# A helical minibinder against an isopropylmalate dehydratase subunit

The target is small subunit 1 of 3-isopropylmalate dehydratase from Arabidopsis thaliana. The site spans a largely hydrophobic stretch near the end of its chain, a helix bearing an exposed arginine, and a neighboring loop. Nothing here was made or assayed; all structures and binding effects are predictions.

Target sequence: SAAEPQERKTFHGLCYVVGDNIDTDQIIPAEFLTLVPSNPEEYEKLGSYALVGLPASYKERFVQPGEMKTKYSIIIGGENFGCGSSREHAPVCLGAAGAKAVVAQSYARIFFRNSVATGEVYPLDSEVRVCDECTTGDVATVELREGDSILINHTTGKEYKLKPIGDAGPVIDAGGIFAYARKAGMIPSAAA

Starting binder, 64 residues in three helices: MSALEILFKALGLNPEEQEEFKKEFKEMIKAYAKMYKVDFSGAKENDPDEFVELFEKVAKAINQ

Co-folded model of the target and the binder:
């Protein structure tokens, strides 16, 4: 359609598919929470451990042994992604690994908030259970829109409506709540 | 809409419940201070507006 002149944000790449109740221990085990994301080497290390806590039934790993980055830019999940205890490192490790978006049936509130706060990944809601219809390695595009967003699975030829990202969009676009607050004048910019 | 109201809605917090929001937001910022190893022990306790100072310290630590 004739969209307004603003640029649409898209993410294209391979999907990594998980099921329900992927908890924060599975995303980033507690022994890695001493890593400080403002240190570039430690940020990269956090990324290398993303989803390392998944059970062995996930034979394809999100980050391959010996790699620092994932080949999967889109994570597809089921219900309750990011459940368990609050872990600020959970979205950080996913973003550090190279993921851009999660598309899940639902999120634990804390994971959603930490994704927005850190600006590391876009937490997108699918109205249908996409994880049952996608396979790890599928090629997909996520397109963010002012209204409903869309997930296009190029491997299967199917498209899925995603709920609008809403007010979280500008905050994640800015790089999280701290970057957004600085940009919006809520705190002083770094002085010259 | 003010920038603060945008942050409320982006985080899924209800701006009409301001005291509960302030508590949740403050605890979140403290968690980020811990993650980034930001020392905030000197001046923050019992100040209802202290989140601005802590928020700024964390923001500075992230951007270094």
């Amino acid at each position: 359609s004739a969209a307004e002149p603003q640029e649409r944000k898209t993410f294209h790449g391979l999907c990594y598919v998980v099921g329900d109740n992927i908890d924060t221990d599975q995303i980033i085990p507690a022994e890695f929470l001493t890593l400080v994301p403002s240190n570039p080497e430690e940020y990269e290390k956090l990324g290398s451990y993303a989803l390392v806590g998944l059970p062995a039934s996930y034979k394809e790993r999100f980050v391959q042994p010996g790699e620092m980055k994932t080949k999967y830019s889109i994570i597809i999940g089921g219900e309750n992604f990011g459940c368990g205890s609050s872990r600020e490192h959970a979205p950080v490790c996913l973003g550090a690994a190279g993921a851009k978006a999660v598309v899940a049936q639902s999120y634990a509130r804390i994971f959603f908030r930490n994704s927005v706060a850190t600006g590391e990944v876009y937490p997108l809601d699918s109205e249908v259970r996409v994880c049952d219809e996608c396979t790890t390695g599928d090629v997909a595009t996520v397109e963010l829109r002012e209204g409903d967003s869309i997930l296009i699975n190029h491997t299967t030829g199917k498209e899925y409506k995603l709920k609008p990202i809403g007010d979280a969009g500008p905050v994640i676009d800015a790089g999280g709540i701290f970057a957004y607050a600085r940009k919006a004048g809520m705190i002083p910019s770094a002085a010259a | 809409m003010s920038a603060l109201e945008i942050l409320f809605k982006a985080l899924g917090l209800n701006p009409e419940e301001q005291e509960e929001f302030k508590k949740e937001f403050k605890e979140m910022i403290k968690a980020y201070a811990k993650m980034y190893k930001v020392d905030f022990s000197g001046a923050k306790e019992n100040d209802p507006d202290e989140f601005v100072e802590l928020f700024e310290k964390v923001a500075k630590a992230i951007n270094q």

Each step mutates the incumbent, the best design so far, and is judged against it. Numbered positions belong to the binder; residues written like F178 are the target's unless marked otherwise.

## The M186 patch and the R113 flank

Step 1 changes L to R at position 4 and V to I at position 58. The leucine rests on M186, the valine on F178. Predicted binding is essentially unchanged, and the incumbent stays. The arginine finds no steady partner, while isoleucine keeps the F178 contact, suggesting that the leucine's contact is dispensable.

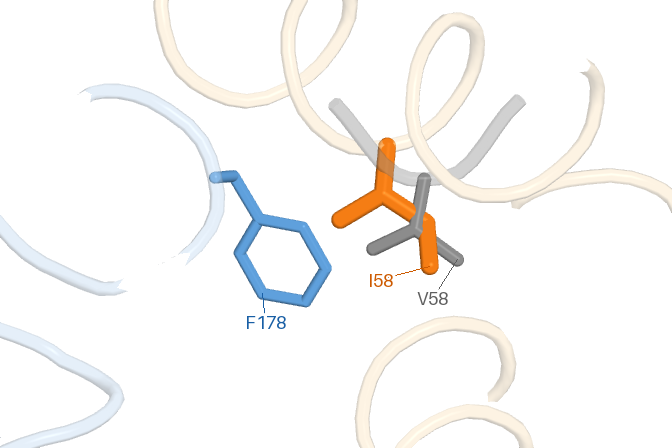
V to I at position 58 beside F178, with the old side chain gray, the new one orange and target residues blue. Each close-up shows one of several predicted models, with close polar atoms joined by dashes; the discussion ignores those that don't recur across predictions.

Step 2 brings E to K at position 24, which forms a salt bridge with R113, and M to K at position 35, which lies against P37, E88 and H89. The predicted effect is strongly negative, and the model cannot place the variant reliably. One lysine probably repels R113, while the other puts charge where methionine supplied nonpolar packing.

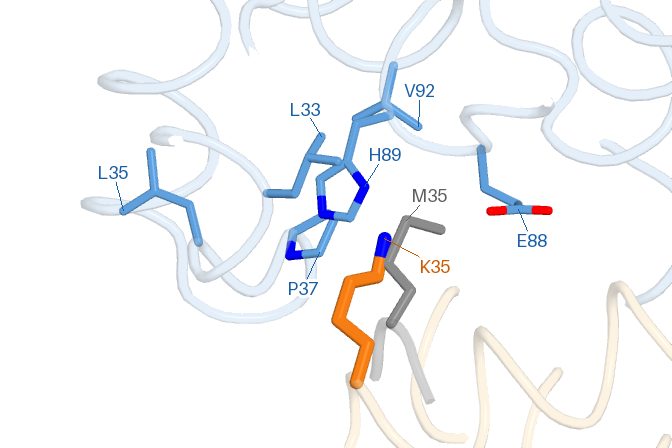
M to K at position 35, overlaid on the earlier pose, with L33, L35, P37, E88, H89 and V92.

Step 3 makes E to L at position 56, next to I187 and P188, and A to N at position 59, on F178, both in the third helix. Predicted binding is weaker. Leucine retains only I187, while asparagine hydrogen-bonds to R182 and the F178 backbone. Those bonds may not repay the cost of taking an amide out of water.

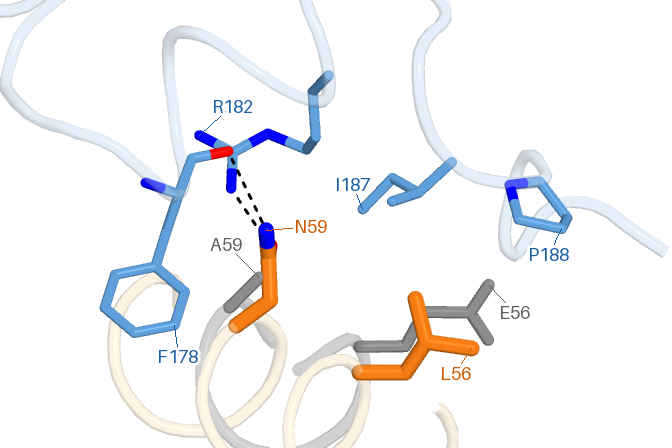
A to N at position 59 and E to L at position 56, with F178, R182, I187 and P188.

Step 4 combines L to F at position 4, E to W at position 24 and M to V at position 28. The old residues respectively touch M186, pair with R113, and graze N114, A117 and I177. By the model, this variant is far less likely to bind, and its placement is uncertain. Losing the salt bridge is one plausible cause among the three changes.

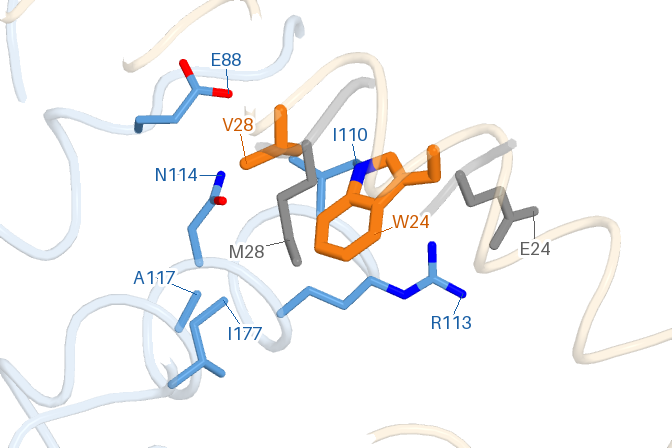
E to W at position 24 and M to V at position 28, superimposed on the earlier pose, with E88, I110, R113, N114, A117 and I177.

## The V171 surface and the P37 loop

Step 5 introduces A to V at position 10, nestled against D167, A168 and V171, and Y to H at position 36, lying on P37 and S38. Predicted binding is much weaker, with no dependable arrangement of the complex. Branched valine may crowd the first helix, and histidine offers the proline a smaller, more polar ring.

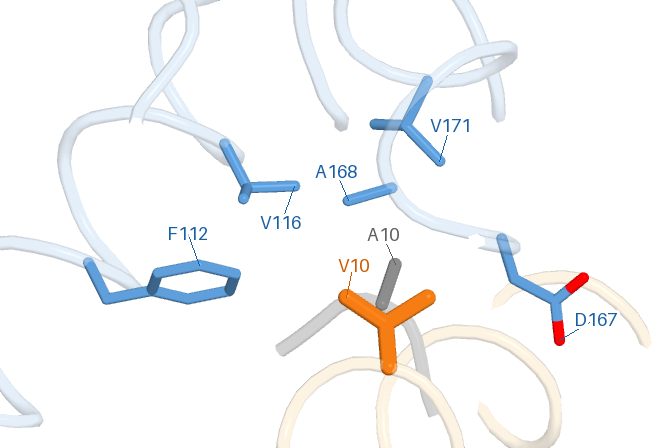
A to V at position 10, with F112, V116, D167, A168 and V171.

Step 6 alters the second helix: I to Q at position 29, M to N at position 35 and Y to L at position 36. Isoleucine contacts F178, methionine P37, E88 and H89, and tyrosine P37 and S38. The predicted effect is sharply negative, and no convincing complex emerges. Replacing two hydrophobic side chains with amides and removing a ring probably strips away too much packing.

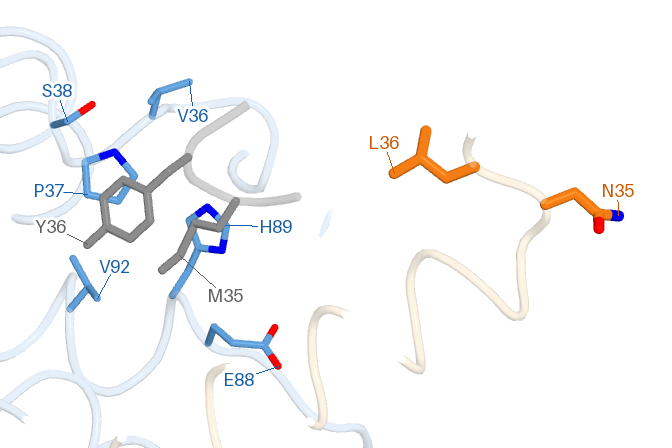
M to N at position 35 and Y to L at position 36, set onto the earlier pose, with V36, P37, S38, E88, H89 and V92.

## Around V116, F178 and Y180

Step 7 makes L to F at position 11 and N to L at position 63. The leucine touches R113 and V116, with a backbone hydrogen bond to R113; the asparagine only brushes R182. The variant is predicted to bind far more tightly and becomes the incumbent, carrying both mutations forward. Phenylalanine keeps both neighbors without the hydrogen bond, and the new leucine covers F178, A179 and R182. Added nonpolar burial is the likely reason, though the credit cannot be divided.

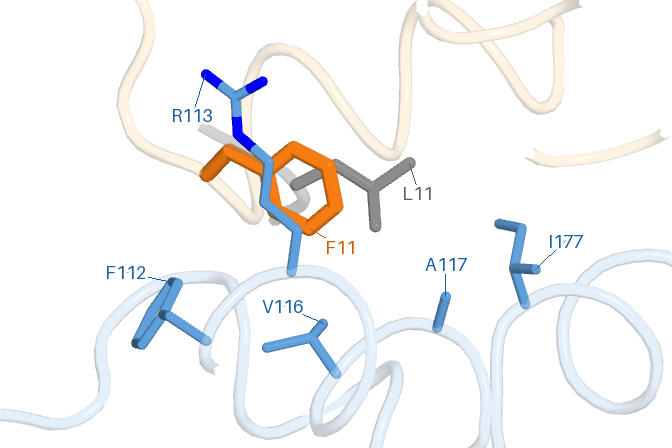
L to F at position 11, with F112, R113, V116, A117 and I177.

Step 8 joins A to L at position 3, I to W at position 6 and Y to F at position 32. Alanine now touches I177, and isoleucine I177, Y180 and M186. Tyrosine sits among E88, A117, T118 and F178 and hydrogen-bonds to N114. This combination is predicted to bind more weakly. Leucine merely grazes M186, tryptophan meets Y180, A184 and M186, and phenylalanine keeps the packing without the bond. The added bulk may displace the first helix, since position 10 loses A168.

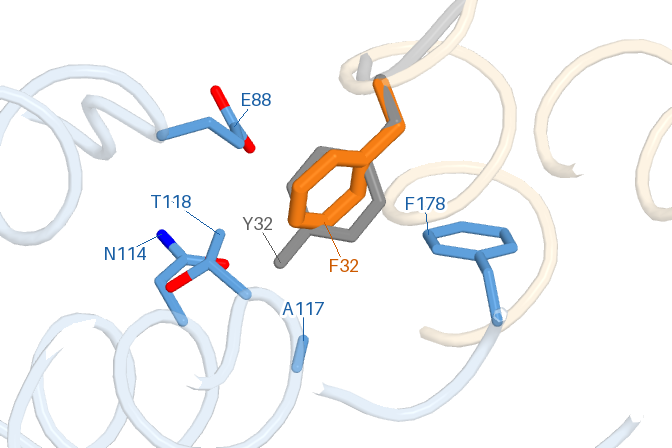
Y to F at position 32, with E88, N114, A117, T118 and F178.

Step 9 takes I to W at position 6, from the same contacts, with M to Q at position 28, lightly touching R113, N114 and A117, and A to G at position 31, against E88. Predicted binding is much weaker. Glutamine hydrogen-bonds to N114 and the R113 backbone, but glycine hardly reaches E88. Tryptophan adds A181 while positions 3, 9 and 10 each lose a contact, again suggesting a displaced helix.

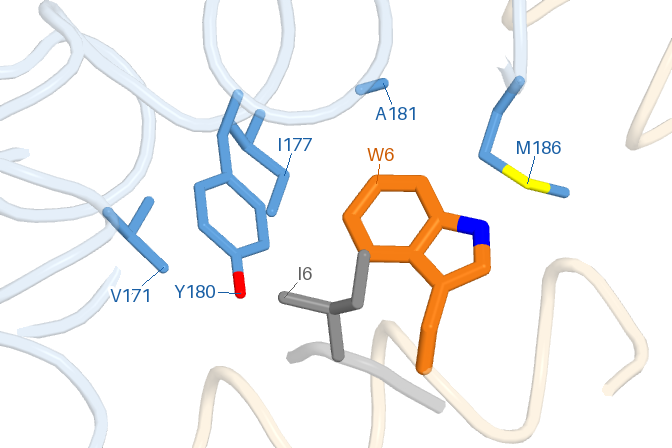
I to W at position 6, with V171, I177, Y180, A181 and M186.

Step 10 applies just M to Q at position 28 and A to G at position 31, the residues near R113, N114, A117 and E88. The predicted effect is negative, though milder than in step 9, which implicates tryptophan in the extra loss there. Glutamine again bonds to N114, but glycine gives up most of the E88 contact and may loosen the helix.

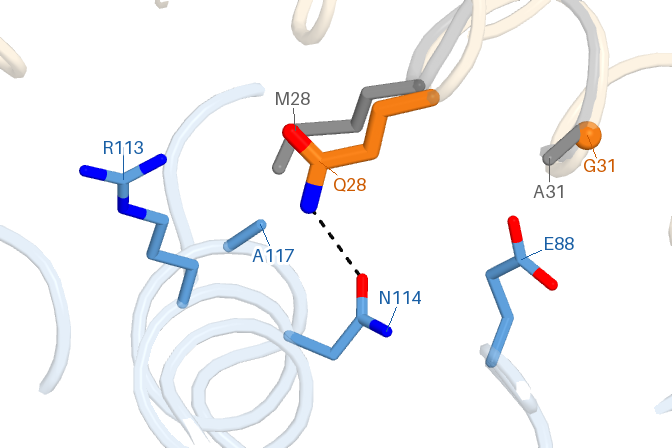
M to Q at position 28 and A to G at position 31, with E88, R113, N114 and A117.

Step 11 pairs A to L at position 10, on A168, with A to G at position 31, on E88. The model makes this variant much less likely to bind. Glycine again only skims E88. Leucine reaches D167 and V171, but positions 3 and 6 lose I177 and position 6 loses Y180, as though the larger residue props the helix away.

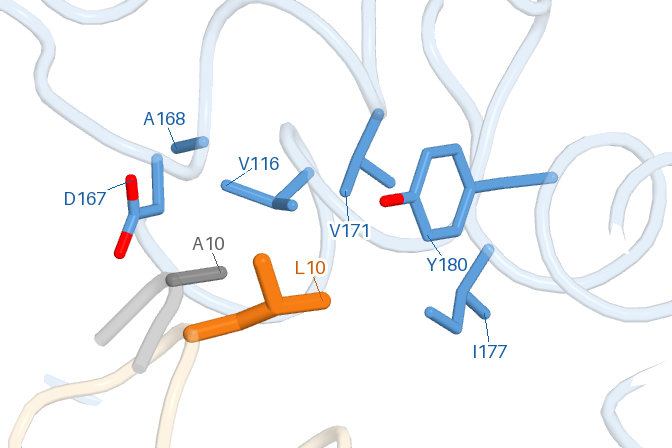
A to L at position 10, with V116, D167, A168, V171, I177 and Y180.

## The R113 helix and its neighbors

Step 12 makes F to W at position 11, against R113 and V116, and M to F at position 28, which skims R113, N114 and A117. Predicted binding is weaker. Tryptophan adds F112 and a hydrogen bond to the R113 backbone, and phenylalanine settles on A117. However, the binder's F21 and E24 both lose R113, so the larger rings may cost more than they supply.

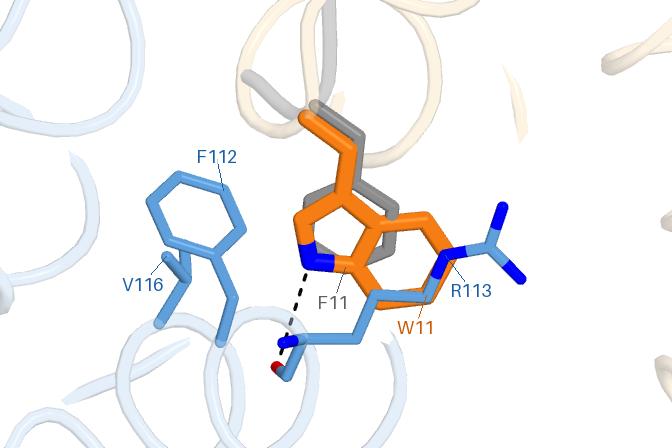
F to W at position 11, with F112, R113 and V116.

Step 13 combines Y to F at position 32, the ring bonded to N114, with E to K at position 56, beside I187 and P188. The predicted effect is about neutral, and neither mutation is kept. Phenylalanine preserves the ring's packing, and lysine holds I187. Unless the changes cancel, neither the hydroxyl nor the negative charge matters much.

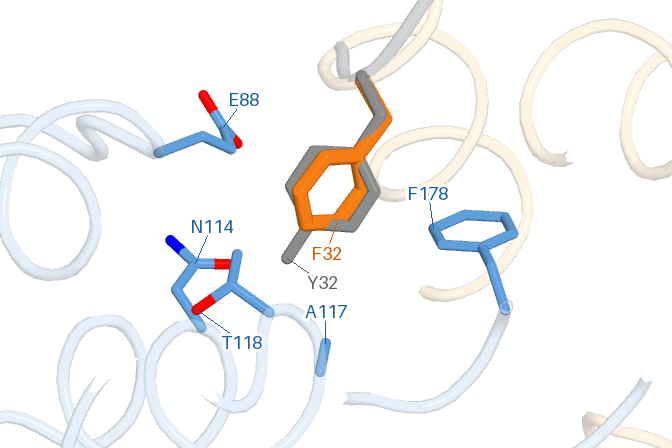
Y to F at position 32, with E88, N114, A117, T118 and F178.

## The edges of the site

Step 14 changes Y to V at position 36, on P37 and S38, and L to D at position 63, on F178, A179 and R182. The variant is predicted to bind far more weakly. Valine retains only S38, and aspartate trades its packing for a salt bridge with R182. An exposed ion pair is probably poor compensation for nonpolar contact lost at two places.

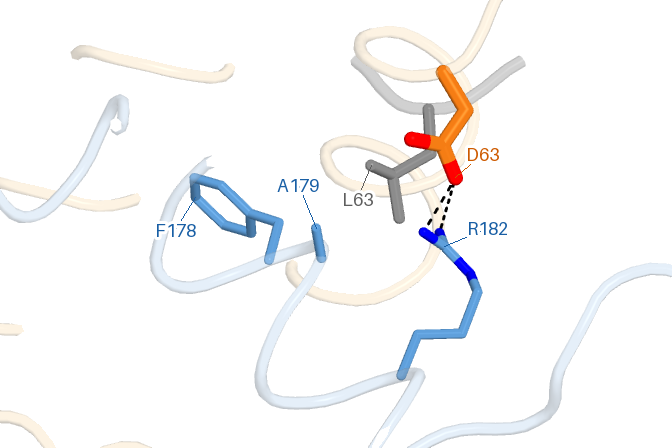
L to D at position 63, with F178, A179 and R182.

Step 15 makes S to I at position 2, barely reaching M186, and A to V at position 3, against I177. Predicted binding hardly moves, so the incumbent stands. Isoleucine now rests on M186 and valine keeps I177, but lost contacts with A168 and R113 elsewhere may offset the gain.

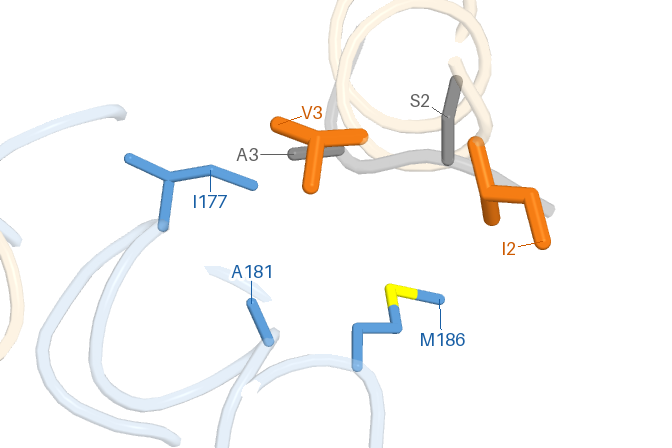
A to V at position 3 and S to I at position 2, with I177, A181 and M186.

## The first helix along the hydrophobic stretch

Step 16 groups I to W at position 6, M to Q at position 28 and E to K at position 56. The old residues lie respectively on I177, Y180 and M186, loosely near R113, N114 and A117, and on I187 and P188. The predicted effect is strongly negative. Glutamine makes only glancing contacts, and lysine keeps I187. Tryptophan gains V171 and A181, yet positions 3 and 10 lose their partners, consistent with crowding.

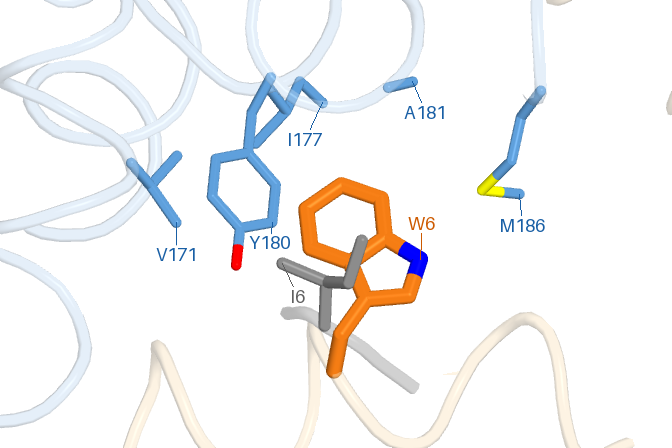
I to W at position 6, with V171, I177, Y180, A181 and M186.

Step 17 brings A to L at position 3, on I177; A to L at position 10, on A168; and E to S at position 45, a loop residue with no lasting target contact. Binding is less likely, by the model. Serine stays clear of the target, and the leucine at position 3 only brushes A181 and M186. The other leucine spans D167, A168 and V171, while positions 6 and 7 lose I177, again suggesting a wedge under the helix.

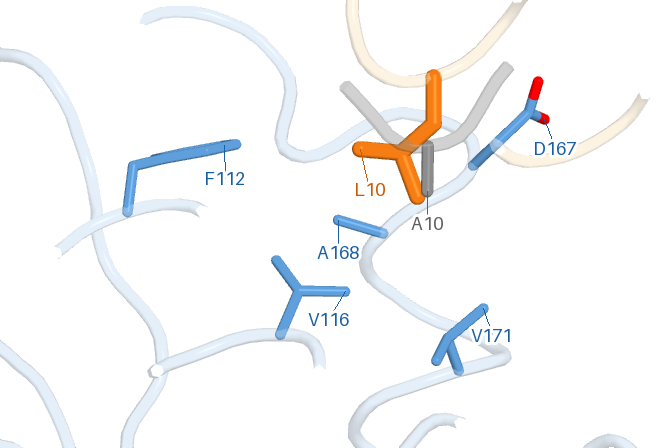
A to L at position 10, with F112, V116, D167, A168 and V171.

Step 18 makes A to L at position 3, on I177; I to A at position 6, on I177, Y180 and M186; and Y to F at position 32, bonded to N114. Predicted binding is stronger, and all three mutations pass into the new incumbent. Leucine lies against A181 and M186, alanine touches M186, and phenylalanine keeps the ring's packing. The binder's F51 and F55 gain A190 and P188, though A168, one R113 contact and one E88 contact are lost. Step 8 differs only in having tryptophan at position 6, so alanine suits this combination better, probably by leaving room for the leucine to settle.

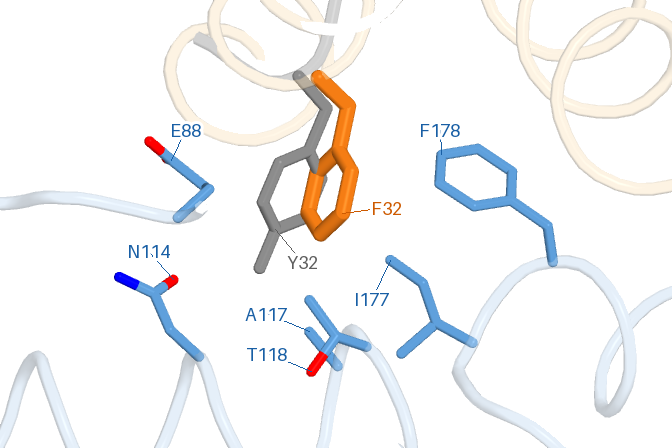
Y to F at position 32, with E88, N114, A117, T118, I177 and F178.

## The interface as a whole

The best design is that of step 18, which also carries both mutations from step 7. It is predicted to bind far more tightly than the start, and its modelled interface is confident.

Final binder: MSLLEALFKAFGLNPEEQEEFKKEFKEMIKAFAKMYKVDFSGAKENDPDEFVELFEKVAKAILQ

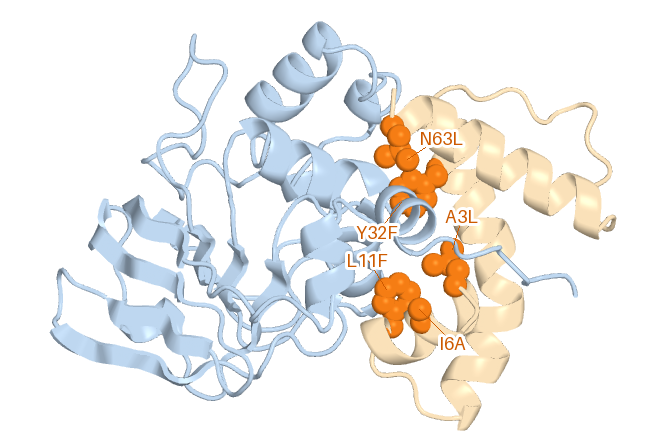
The whole final complex, with the target pale blue, the binder pale orange and side chains that differ from the start as orange spheres.

The predictions favor a nonpolar collar around F178, formed by binder positions 29, 32, 55, 58, 59, 62 and 63, with leucine at 63 extending to A179 and R182. Position 32 accepts phenylalanine in place of tyrosine. At R113 they favor phenylalanine at position 11 and glutamate at 24, and at the P37 loop, methionine at 35 and tyrosine at 36. Along the first helix, they favor leucine at position 3 together with alanine at 6, and a small residue at 10.

They disfavor tryptophan at position 6, larger residues at 10, glycine at 31, and polar replacements for packed hydrophobic residues, even when new hydrogen bonds or a salt bridge appear. Most of these preferences come from combined mutations, so they are firmer as a pattern than at any single position.